Q: The target is a DUF3795 domain-containing protein: MSIKEIGCCGAYCKTCKPFNTGNCKGCKPGYDTGERDLSKARCKIKVCCIEKGCDSCADCPEIKNCSVLSEFYGKNGYKYGKYRQATEFIRQKGYDEFLKIADNWTNAYGKYK

The starting nanobody is: EVQLVESGGRLVRTGGSLRLSCAASGFTLSDYHMGWFRQAPGKEREVVAAILRTGRYTWHADFVKGRFTISRDNAKNTVYLQMNSLKPEDTAVYYCAASKVGNFRYPVNYWGQGTQVTVSS

This is the structural model for those sequences.
């Protein structure tokens, strides 16, 4: 149960099938140790979030005016709206309440009741 | 016991400068995002500035941008607010705050007791 298992965009890596089957390295692992090189990352959200020292975009005071994040959440796909919902939940309820709910999920996103 | 203690508030003239300090005890400041808030008489408490846990990112409200600067010194377990070009409208009680979520719309984990800043004409 760790904030580190929350992706910068709101995806929950702990319950994410690609992460748990080894098909994804995850959002955060390896950057604090130098094992992965942030200058080579392709995800703009991850780069911004890690460079600012955020645990996720929920920590960013600029979040309401962030075009990069709003563009990402506007992509075609059910999951992007769920990632936005996760970030907003964390902004309103905090990380501890989010983790209590998300630990029960079977995907990188899920239901809040 | 966990405490945040603000200091440095006093009476200053318009155009003057002042530095507020907030010392943390009973917990490690580097585990928290830090913010300064202020509350003038008859007004709601409002966020003035924030500095994230690592210190790599700061944010300042538009009404103080260019005049106030938040900083932190984790070795001293202290956060600061440098206040320049002070105006009578800056008169308020200033509070230090610690939070696990950096946007400060989540309930703050710890509040200081406040320090009064008064800016005279």
């Amino acid at each position: 149960m760790s904030i580190k298992e929350i992706g910068c965009c709101g995806a929950y890596c702990k319950t994410c099938k690609p992460f748990n089957t080894g098909n994804c390295k995850g959002c955060k692992p390896g950057y604090d140790t130098g094992e992965r090189d942030l200058s080579k990352a392709r995800c703009k959200i991850k780069v911004c979030c890690i460079e600012k020292g955020c645990d996720s975009c929920a920590d960013c005071p600029e979040i309401k005016n962030c075009s990069v994040l709003s563009e990402f959440y506007g992509k075609n796909g059910y999951k992007y709206g769920k990632y936005r919902q996760a970030t907003e939940f964390i902004r309103q309820k905090g990380y501890d309440e989010f983790l209590k709910i998300a630990d029960n999920w079977t995907n990188a996103y899920g239901k809040y009741k | 016991e966990v405490q945040l203690v603000e200091s440095g508030g006093r009476l200053v003239r318009t155009g003057g400068s002042l530095r507020l300090s907030c010392a943390a005890s009973g917990f490690t400041l580097s585990d928290y995002h830090m913010g300064w808030f202020r509350q003038a008489p008859g007004k709601e408490r409002e966020v003035v500035a924030a500095i994230l846990r690592t210190g790599r990112y700061t944010w300042h409200a538009d009404f103080v941008k260019g005049r106030f600067t938040i900083s932190r010194d984790n070795a001293k377990n202290t956060v600061y607010l440098q206040m320049n070009s002070l105006k009578p409208e800056d008169t308020a009680v200033y509070y230090c705050a610690a939070s696990k979520v950096g946007n400060f719309r989540y309930p703050v984990n710890y509040w200081g007791q406040g320090t009064q800043v008064t800016v005279s004409s």

A: All structures and binding effects here are computed predictions, which only experiments could confirm.

Q: Is P107I, with each chain numbered sequentially, predicted to compromise binding relative to the starting nanobody?

A: Yes, predicted binding suffers. The binder's Pro107, in CDR3, only grazes the target's Gln92, and with isoleucine there the complex cannot be placed reliably. So faint a contact does not explain the drop. The start remains the parent sequence, the best design so far and the one each candidate is built from.

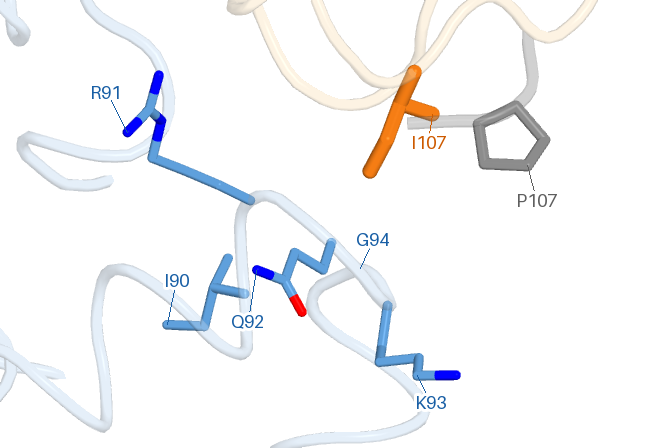
P107I is shown with the old side chain in gray, the new one in orange and target residues Ile90 through Gly94 in blue. These views use one predicted model apiece and draw its polar contacts as dashes; the text counts only contacts that most of the models share.

Q: Does Y57I compromise modelled recognition of the target?

A: Yes, modelled recognition is compromised. In CDR2, the binder's Tyr57 rests against the target's Lys52 and Pro61 and hydrogen bonds to its Glu62. The candidate has no dependable binding mode. Isoleucine has neither a broad ring nor a hydroxyl, so it probably gives up both kinds of contact.

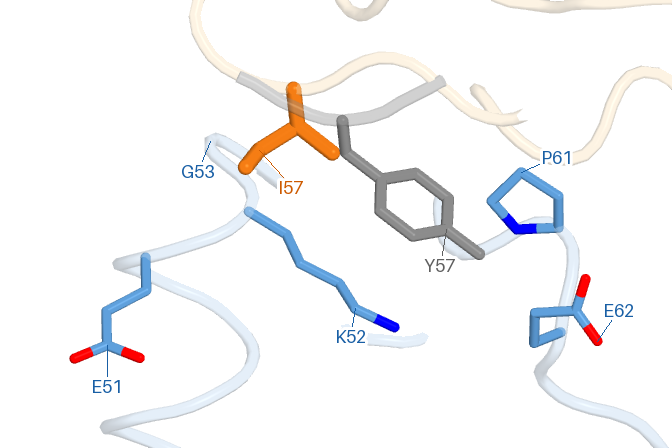
Y57I is shown with the target's Lys52, Pro61 and Glu62.

Q: If the K100Y candidate were built, would it be expected to bind better than the parent sequence?

A: Probably not; it is predicted to fall short. The binder's Lys100, in CDR3, just brushes the target's Asp59 and Tyr95, and the tyrosine version yields no trustworthy complex. The ring may be awkward to fit, or the positive charge may help near the aspartate, but these light contacts leave the cause open.

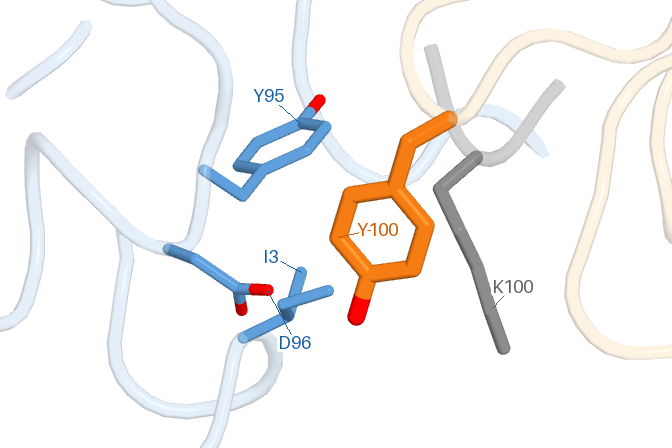
K100Y is shown with the target's Ile3, Tyr95 and Asp96.

Q: How do the predictions categorise G102R: affinity-enhancing, affinity-reducing or affinity-neutral?

A: Affinity-reducing, as computed. The binder's Gly102, in CDR3, hydrogen bonds through its backbone to the target's Asp59. With arginine, no convincing arrangement emerges. A positive charge near an aspartate looks attractive, but a backbone bond needs a close approach, which a long side chain probably obstructs.

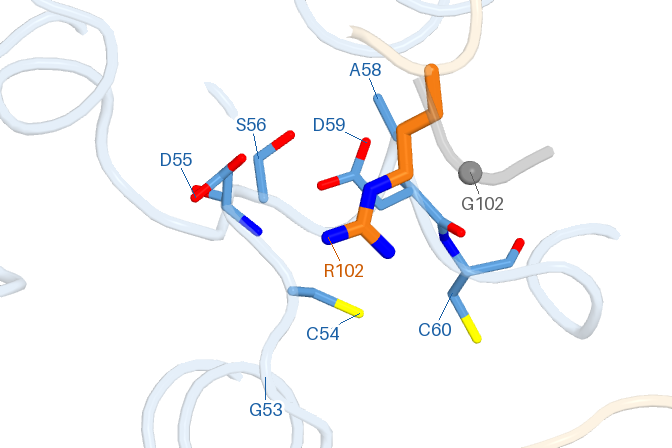
G102R is laid onto the parent sequence's pose, with target residues including Asp55, Ala58 and Asp59.

Q: True or false: T54I would cost the binder some of its predicted binding.

A: True, some predicted binding is lost. The binder's Thr54, in CDR2, lies against the target's Gly53, while the candidate's position on the target is uncertain. Contact with glycine means contact with main chain, which may suit small, polar threonine better than the bulkier, nonpolar isoleucine.

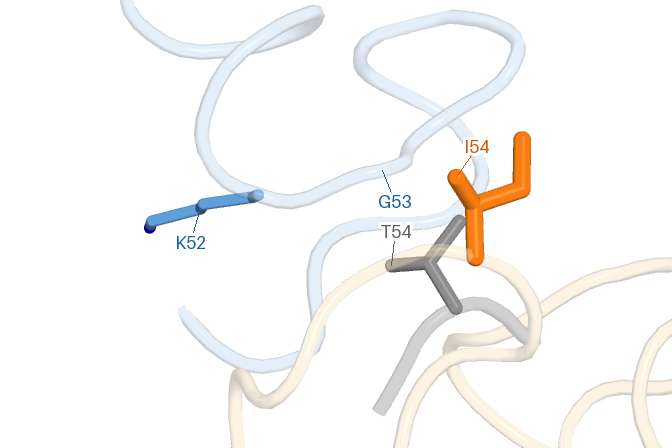
T54I is shown with the target's Lys52 and Gly53.

Q: Does R56Y compromise computed binding relative to the parent sequence?

A: Yes, computed binding is weaker. The binder's Arg56, in CDR2, hydrogen bonds to the backbone of the target's Ile50. The tyrosine candidate does not settle into a clear complex. Arginine is a long, flexible donor well suited to reaching a backbone carbonyl, and a rigid ring probably cannot copy that geometry.

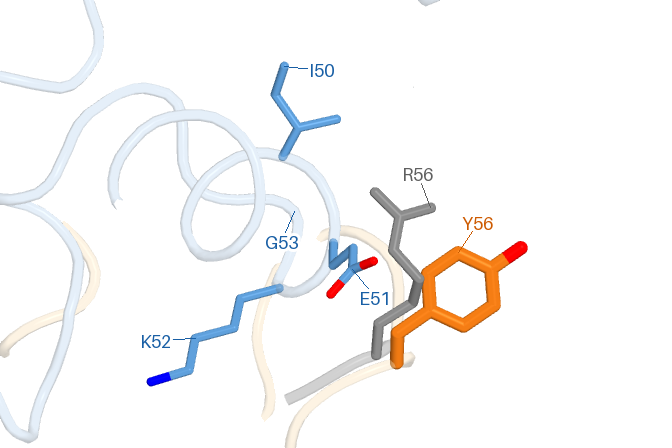
R56Y is shown with the target's Ile50, Glu51, Lys52 and Gly53.

Q: Is R56N predicted to compromise recognition of the target?

A: Yes, recognition is expected to decline. No reliable structure shows anything replacing the bond from the binder's Arg56 to the target's Ile50. Asparagine can donate hydrogen bonds, but it is short and neutral. Taken with the tyrosine result, this suggests that the position needs arginine's reach, its charge or both.

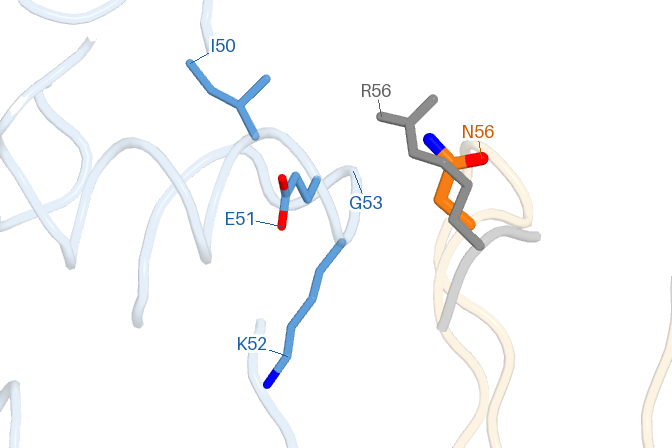
R56N is shown with target residues Ile50 through Gly53.

Q: Assuming Y57D were built, would it be expected to beat the parent sequence at binding?

A: Probably not; its predicted binding is poorer. The binder's Tyr57 touches the target's Lys52, Pro61 and Glu62, whereas the aspartate candidate cannot be positioned with confidence. A negative charge near that glutamate may hurt, but neutral isoleucine also falls short, so losing the ring and hydroxyl is the likelier shared cause.

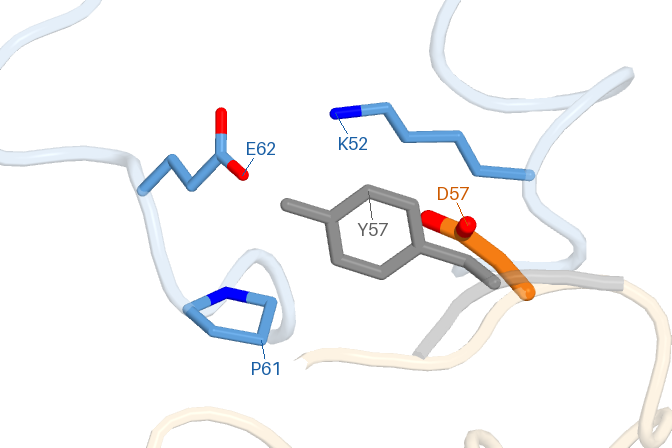
Y57D is shown with the target's Lys52, Pro61 and Glu62.

Q: Is W59F modelled as affinity-enhancing, affinity-reducing or affinity-neutral?

A: It is modelled as affinity-neutral. The binder's Trp59, in CDR2, sits against the target's Pro61 and Glu62, and phenylalanine covers the same residues. A smaller aromatic ring appears sufficient for this target loop. With no gain, the parent sequence keeps tryptophan.

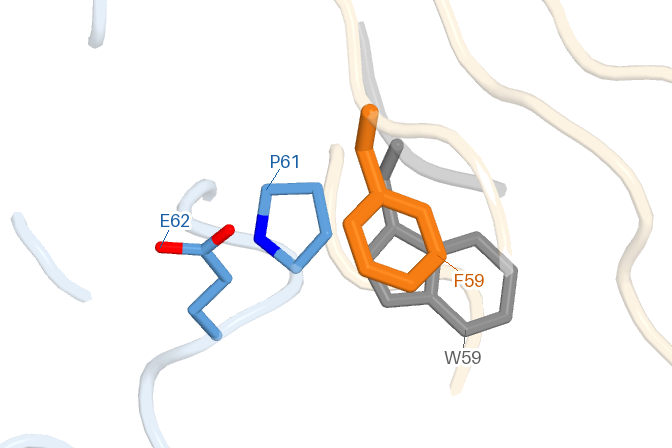
W59F is shown with the target's Pro61 and Glu62.

Q: True or false: R53N is expected to cost the binder some binding.

A: True, predicted binding drops. The binder's Arg53, in CDR2, forms a salt bridge with the target's Asp55, and the candidate lacks a well-defined binding mode. Asparagine removes both charge and length, so this comparison cannot say which matters. The parent sequence is still the starting nanobody.

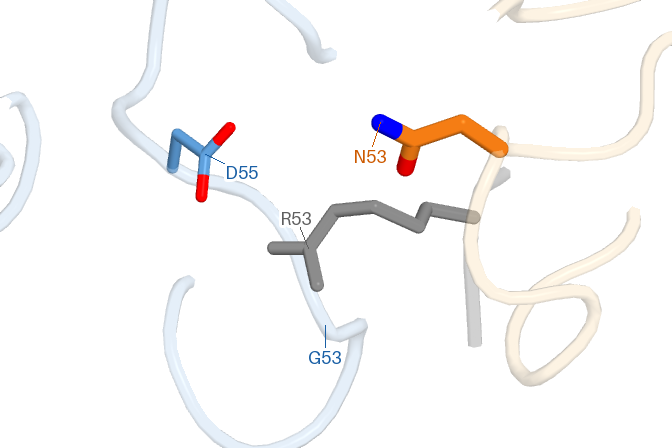
R53N is shown with the target's Gly53 and Asp55.

Q: Does R105E compromise predicted binding relative to the parent sequence?

A: No, it is a predicted improvement. The binder's Arg105, in CDR3, holds a positive charge close to the target's Lys64 and Arg91, which are also positive. Glutamate forms salt bridges with both and nestles against that lysine. Turning repulsion into attraction is the likely reason for the gain. Elsewhere, the binder's Leu52 picks up contact with the target's Lys52. This candidate becomes the parent sequence.

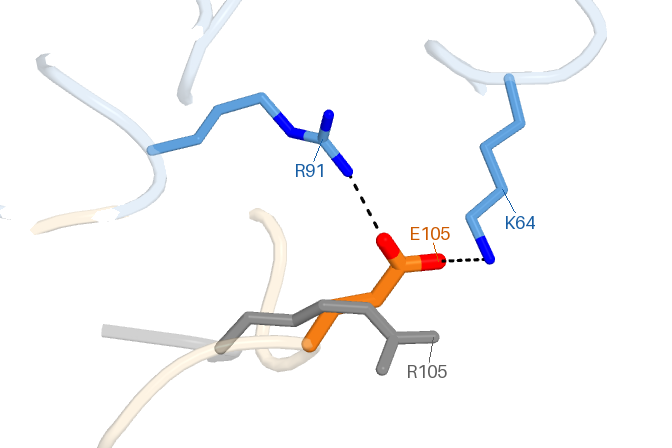
R105E is shown with the target's Lys64 and Arg91.

Q: Does adding N103T compromise computed recognition of the target?

A: No, computed recognition improves. In the starting design, the binder's Asn103, in CDR3, hydrogen bonds to the backbone of the target's Ala58. In the current parent sequence it only skims that residue and nearby ones, including the target's Asp59, Pro61 and Arg91. Threonine makes firmer contact with Arg91, perhaps because its compact, branched shape fits better.

The binder's Glu105 also closes in on the target's Arg91, and its Val101 meets the target's Ile90, while its Leu52 loses the target's Lys52. The benefit may therefore be spread along CDR3. The parent sequence now carries N103T/R105E.

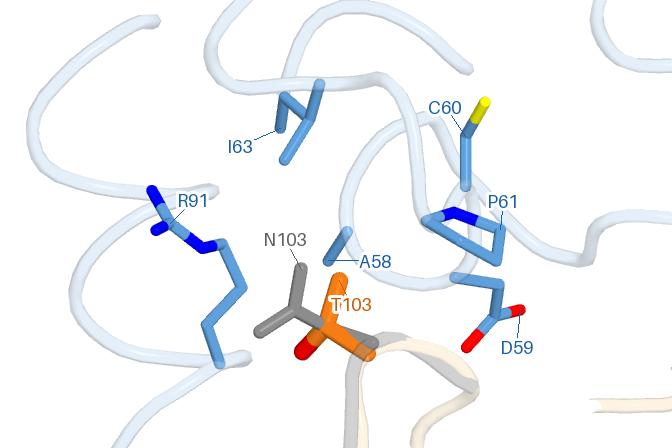
N103T is shown with target residues including Ala58, Asp59, Pro61 and Arg91.

Q: If H33Y were built, would it be predicted to beat the parent sequence at binding the target?

A: Probably not; it is expected to fall short. The binder's His33, in CDR1, leans on the target's Asp59 and hydrogen bonds to it. Tyrosine keeps both interactions and adds hydrogen bonds to the side chain and backbone of the target's Asp55. The binder's Leu52 and Thr103 also gain contact with the target's Lys52 and Asp59, respectively. The contacts do not explain the loss, a reminder that a busier interface need not be a better one. Histidine stays.

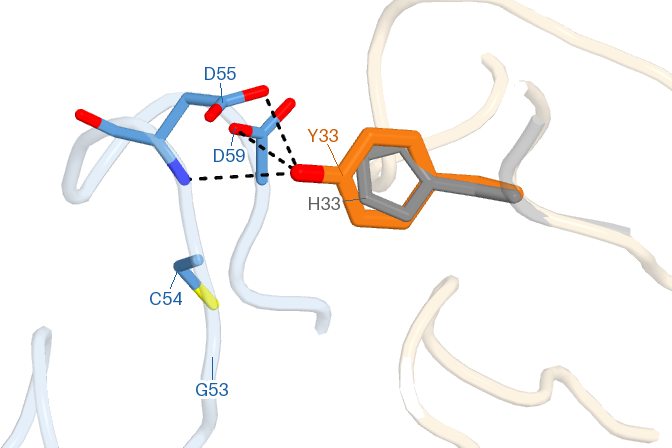
H33Y is shown with the target's Gly53, Cys54, Asp55 and Asp59.

Q: Categorise the predicted effect of E105D: affinity-enhancing, affinity-reducing or affinity-neutral.

A: Affinity-neutral, by prediction. The binder's Glu105 bridges to the target's Lys64 and Arg91, while the shorter aspartate keeps only the salt bridge and packing with Arg91. The binder's Val101 trades the target's Ile90 for Ala58, and the binder's Thr103 bonds to the backbone of that alanine and touches the target's Asp59. These shifts may offset the lost bridge. Either acid seems acceptable, and the parent sequence retains glutamate.

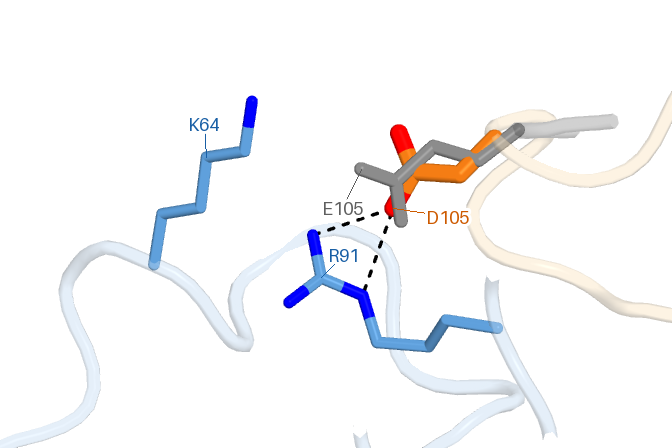
E105D is shown with the target's Lys64 and Arg91.

Q: True or false: P107I, made on the N103T/R105E parent sequence, would cost some predicted binding.

A: False; it gains predicted binding. Here the binder's Pro107 lies against the target's Lys93 and Gly94, and isoleucine shifts that contact to Gln92 and Lys93, at the end of a target helix. Their side chains have nonpolar stretches that could suit it. The binder's Tyr106 gains the target's Arg91, and its Leu52 regains the target's Lys52. In exchange, the binder's Val101 leaves the target's Ile90, and its Thr103 and Glu105 stop pressing against the target's Arg91, though the salt bridge survives.

The same mutation is unfavorable in the starting design, so the changes at binder positions 103 and 105 plausibly reseat CDR3 where isoleucine becomes useful. P107I joins the parent sequence.

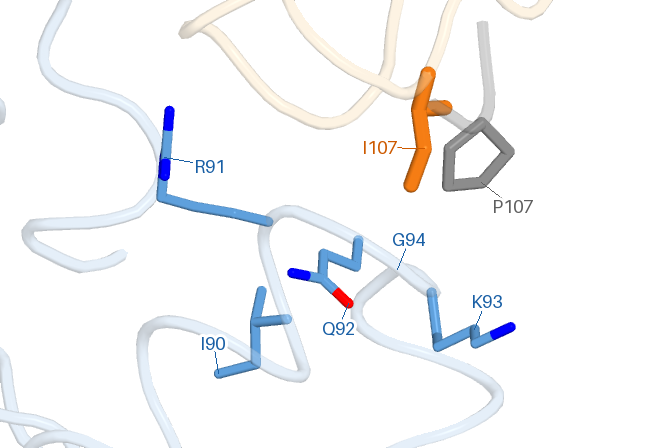
P107I is shown with target residues Ile90 through Gly94.

Q: Is G102V expected to compromise binding relative to this parent sequence?

A: Yes, and the predicted loss is large. The backbone of the binder's Gly102 still bonds to the target's Asp59 in the parent sequence, but valine leaves no credible complex. Since arginine and valine both do poorly despite their different chemistry, the position probably needs glycine's small size or backbone freedom.

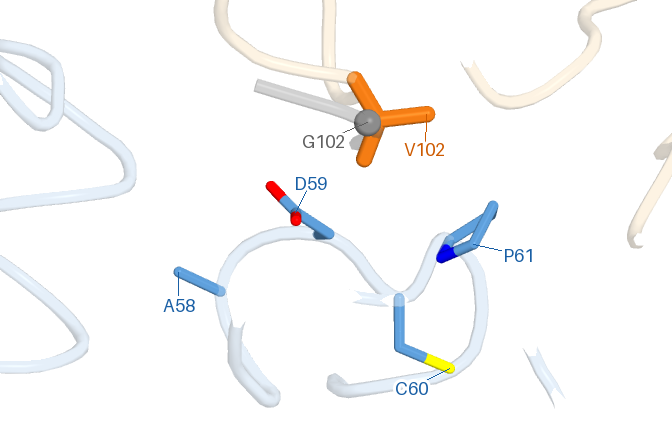
G102V is shown with the target's Ala58, Asp59, Cys60 and Pro61.

Q: Does R53Q compromise modelled recognition of the target?

A: No, modelled recognition is about the same. The salt bridge from the binder's Arg53 to the target's Asp55 disappears, and glutamine makes only glancing contact with the target's Gly53 and Asp55. Meanwhile, the binder's Thr103 gains a hydrogen bond to the backbone of the target's Ala58. The bridge thus seems dispensable here. Glutamine may fare better than asparagine because it is longer, or because the revised CDR3 supports it. The parent sequence keeps arginine.

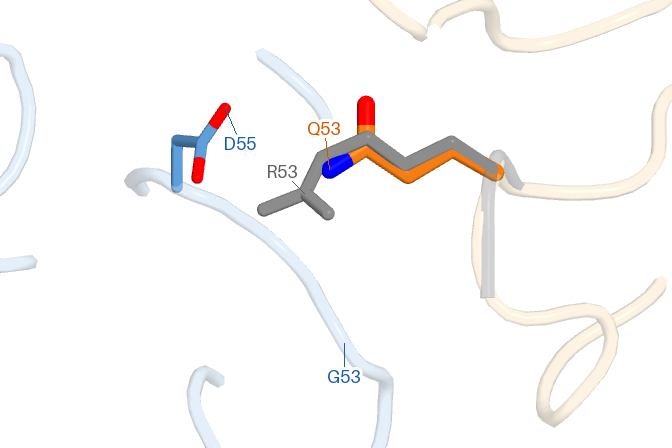
R53Q is shown with the target's Gly53 and Asp55.

Q: Which candidate is best overall?

A: N103T/R105E/P107I is predicted to bind far better than the start, although its modelled interface is only moderately confident. Its sequence is: EVQLVESGGRLVRTGGSLRLSCAASGFTLSDYHMGWFRQAPGKEREVVAAILRTGRYTWHADFVKGRFTISRDNAKNTVYLQMNSLKPEDTAVYYCAASKVGTFEYIVNYWGQGTQVTVSS

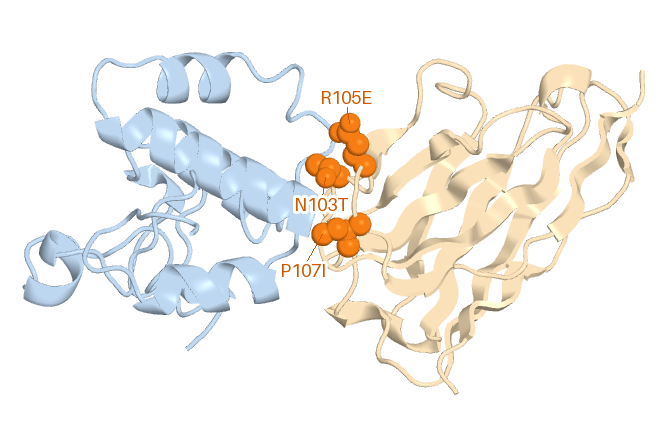
The whole final complex is shown with the target in pale blue, the binder in pale orange and the N103T/R105E/P107I side chains as orange spheres.

Q: What does this target want from a binder?

A: In CDR3, the predictions favor an acid at position 105, facing the target's Lys64 and Arg91, and glycine at 102, with its backbone bonded to the target's Asp59. They prefer threonine to asparagine at binder position 103, and isoleucine at 107 once Thr103 and Glu105 are present. The binder's Val101 and Tyr106 add packing against the target's Tyr95, Arg91 and Gln92, though alternatives are untested.

In the other binder loops, they favor His33 against the target's Asp59, threonine at 54, and Arg56 reaching the backbone of the target's Ile50 and Glu51. The target's Pro61 and Glu62 suit aromatic partners, with tyrosine at binder position 57 and tryptophan or phenylalanine at 59. Position 53 accepts arginine or glutamine in the final design.

On the binder, the predictions argue against arginine at 105, adding a side chain at 102, removing the ring at 57 and replacing Arg56. They also disfavor tyrosine at 33 or 100, asparagine at 53 and isoleucine at 54, with the caution that a position's preference can change when its neighbors do.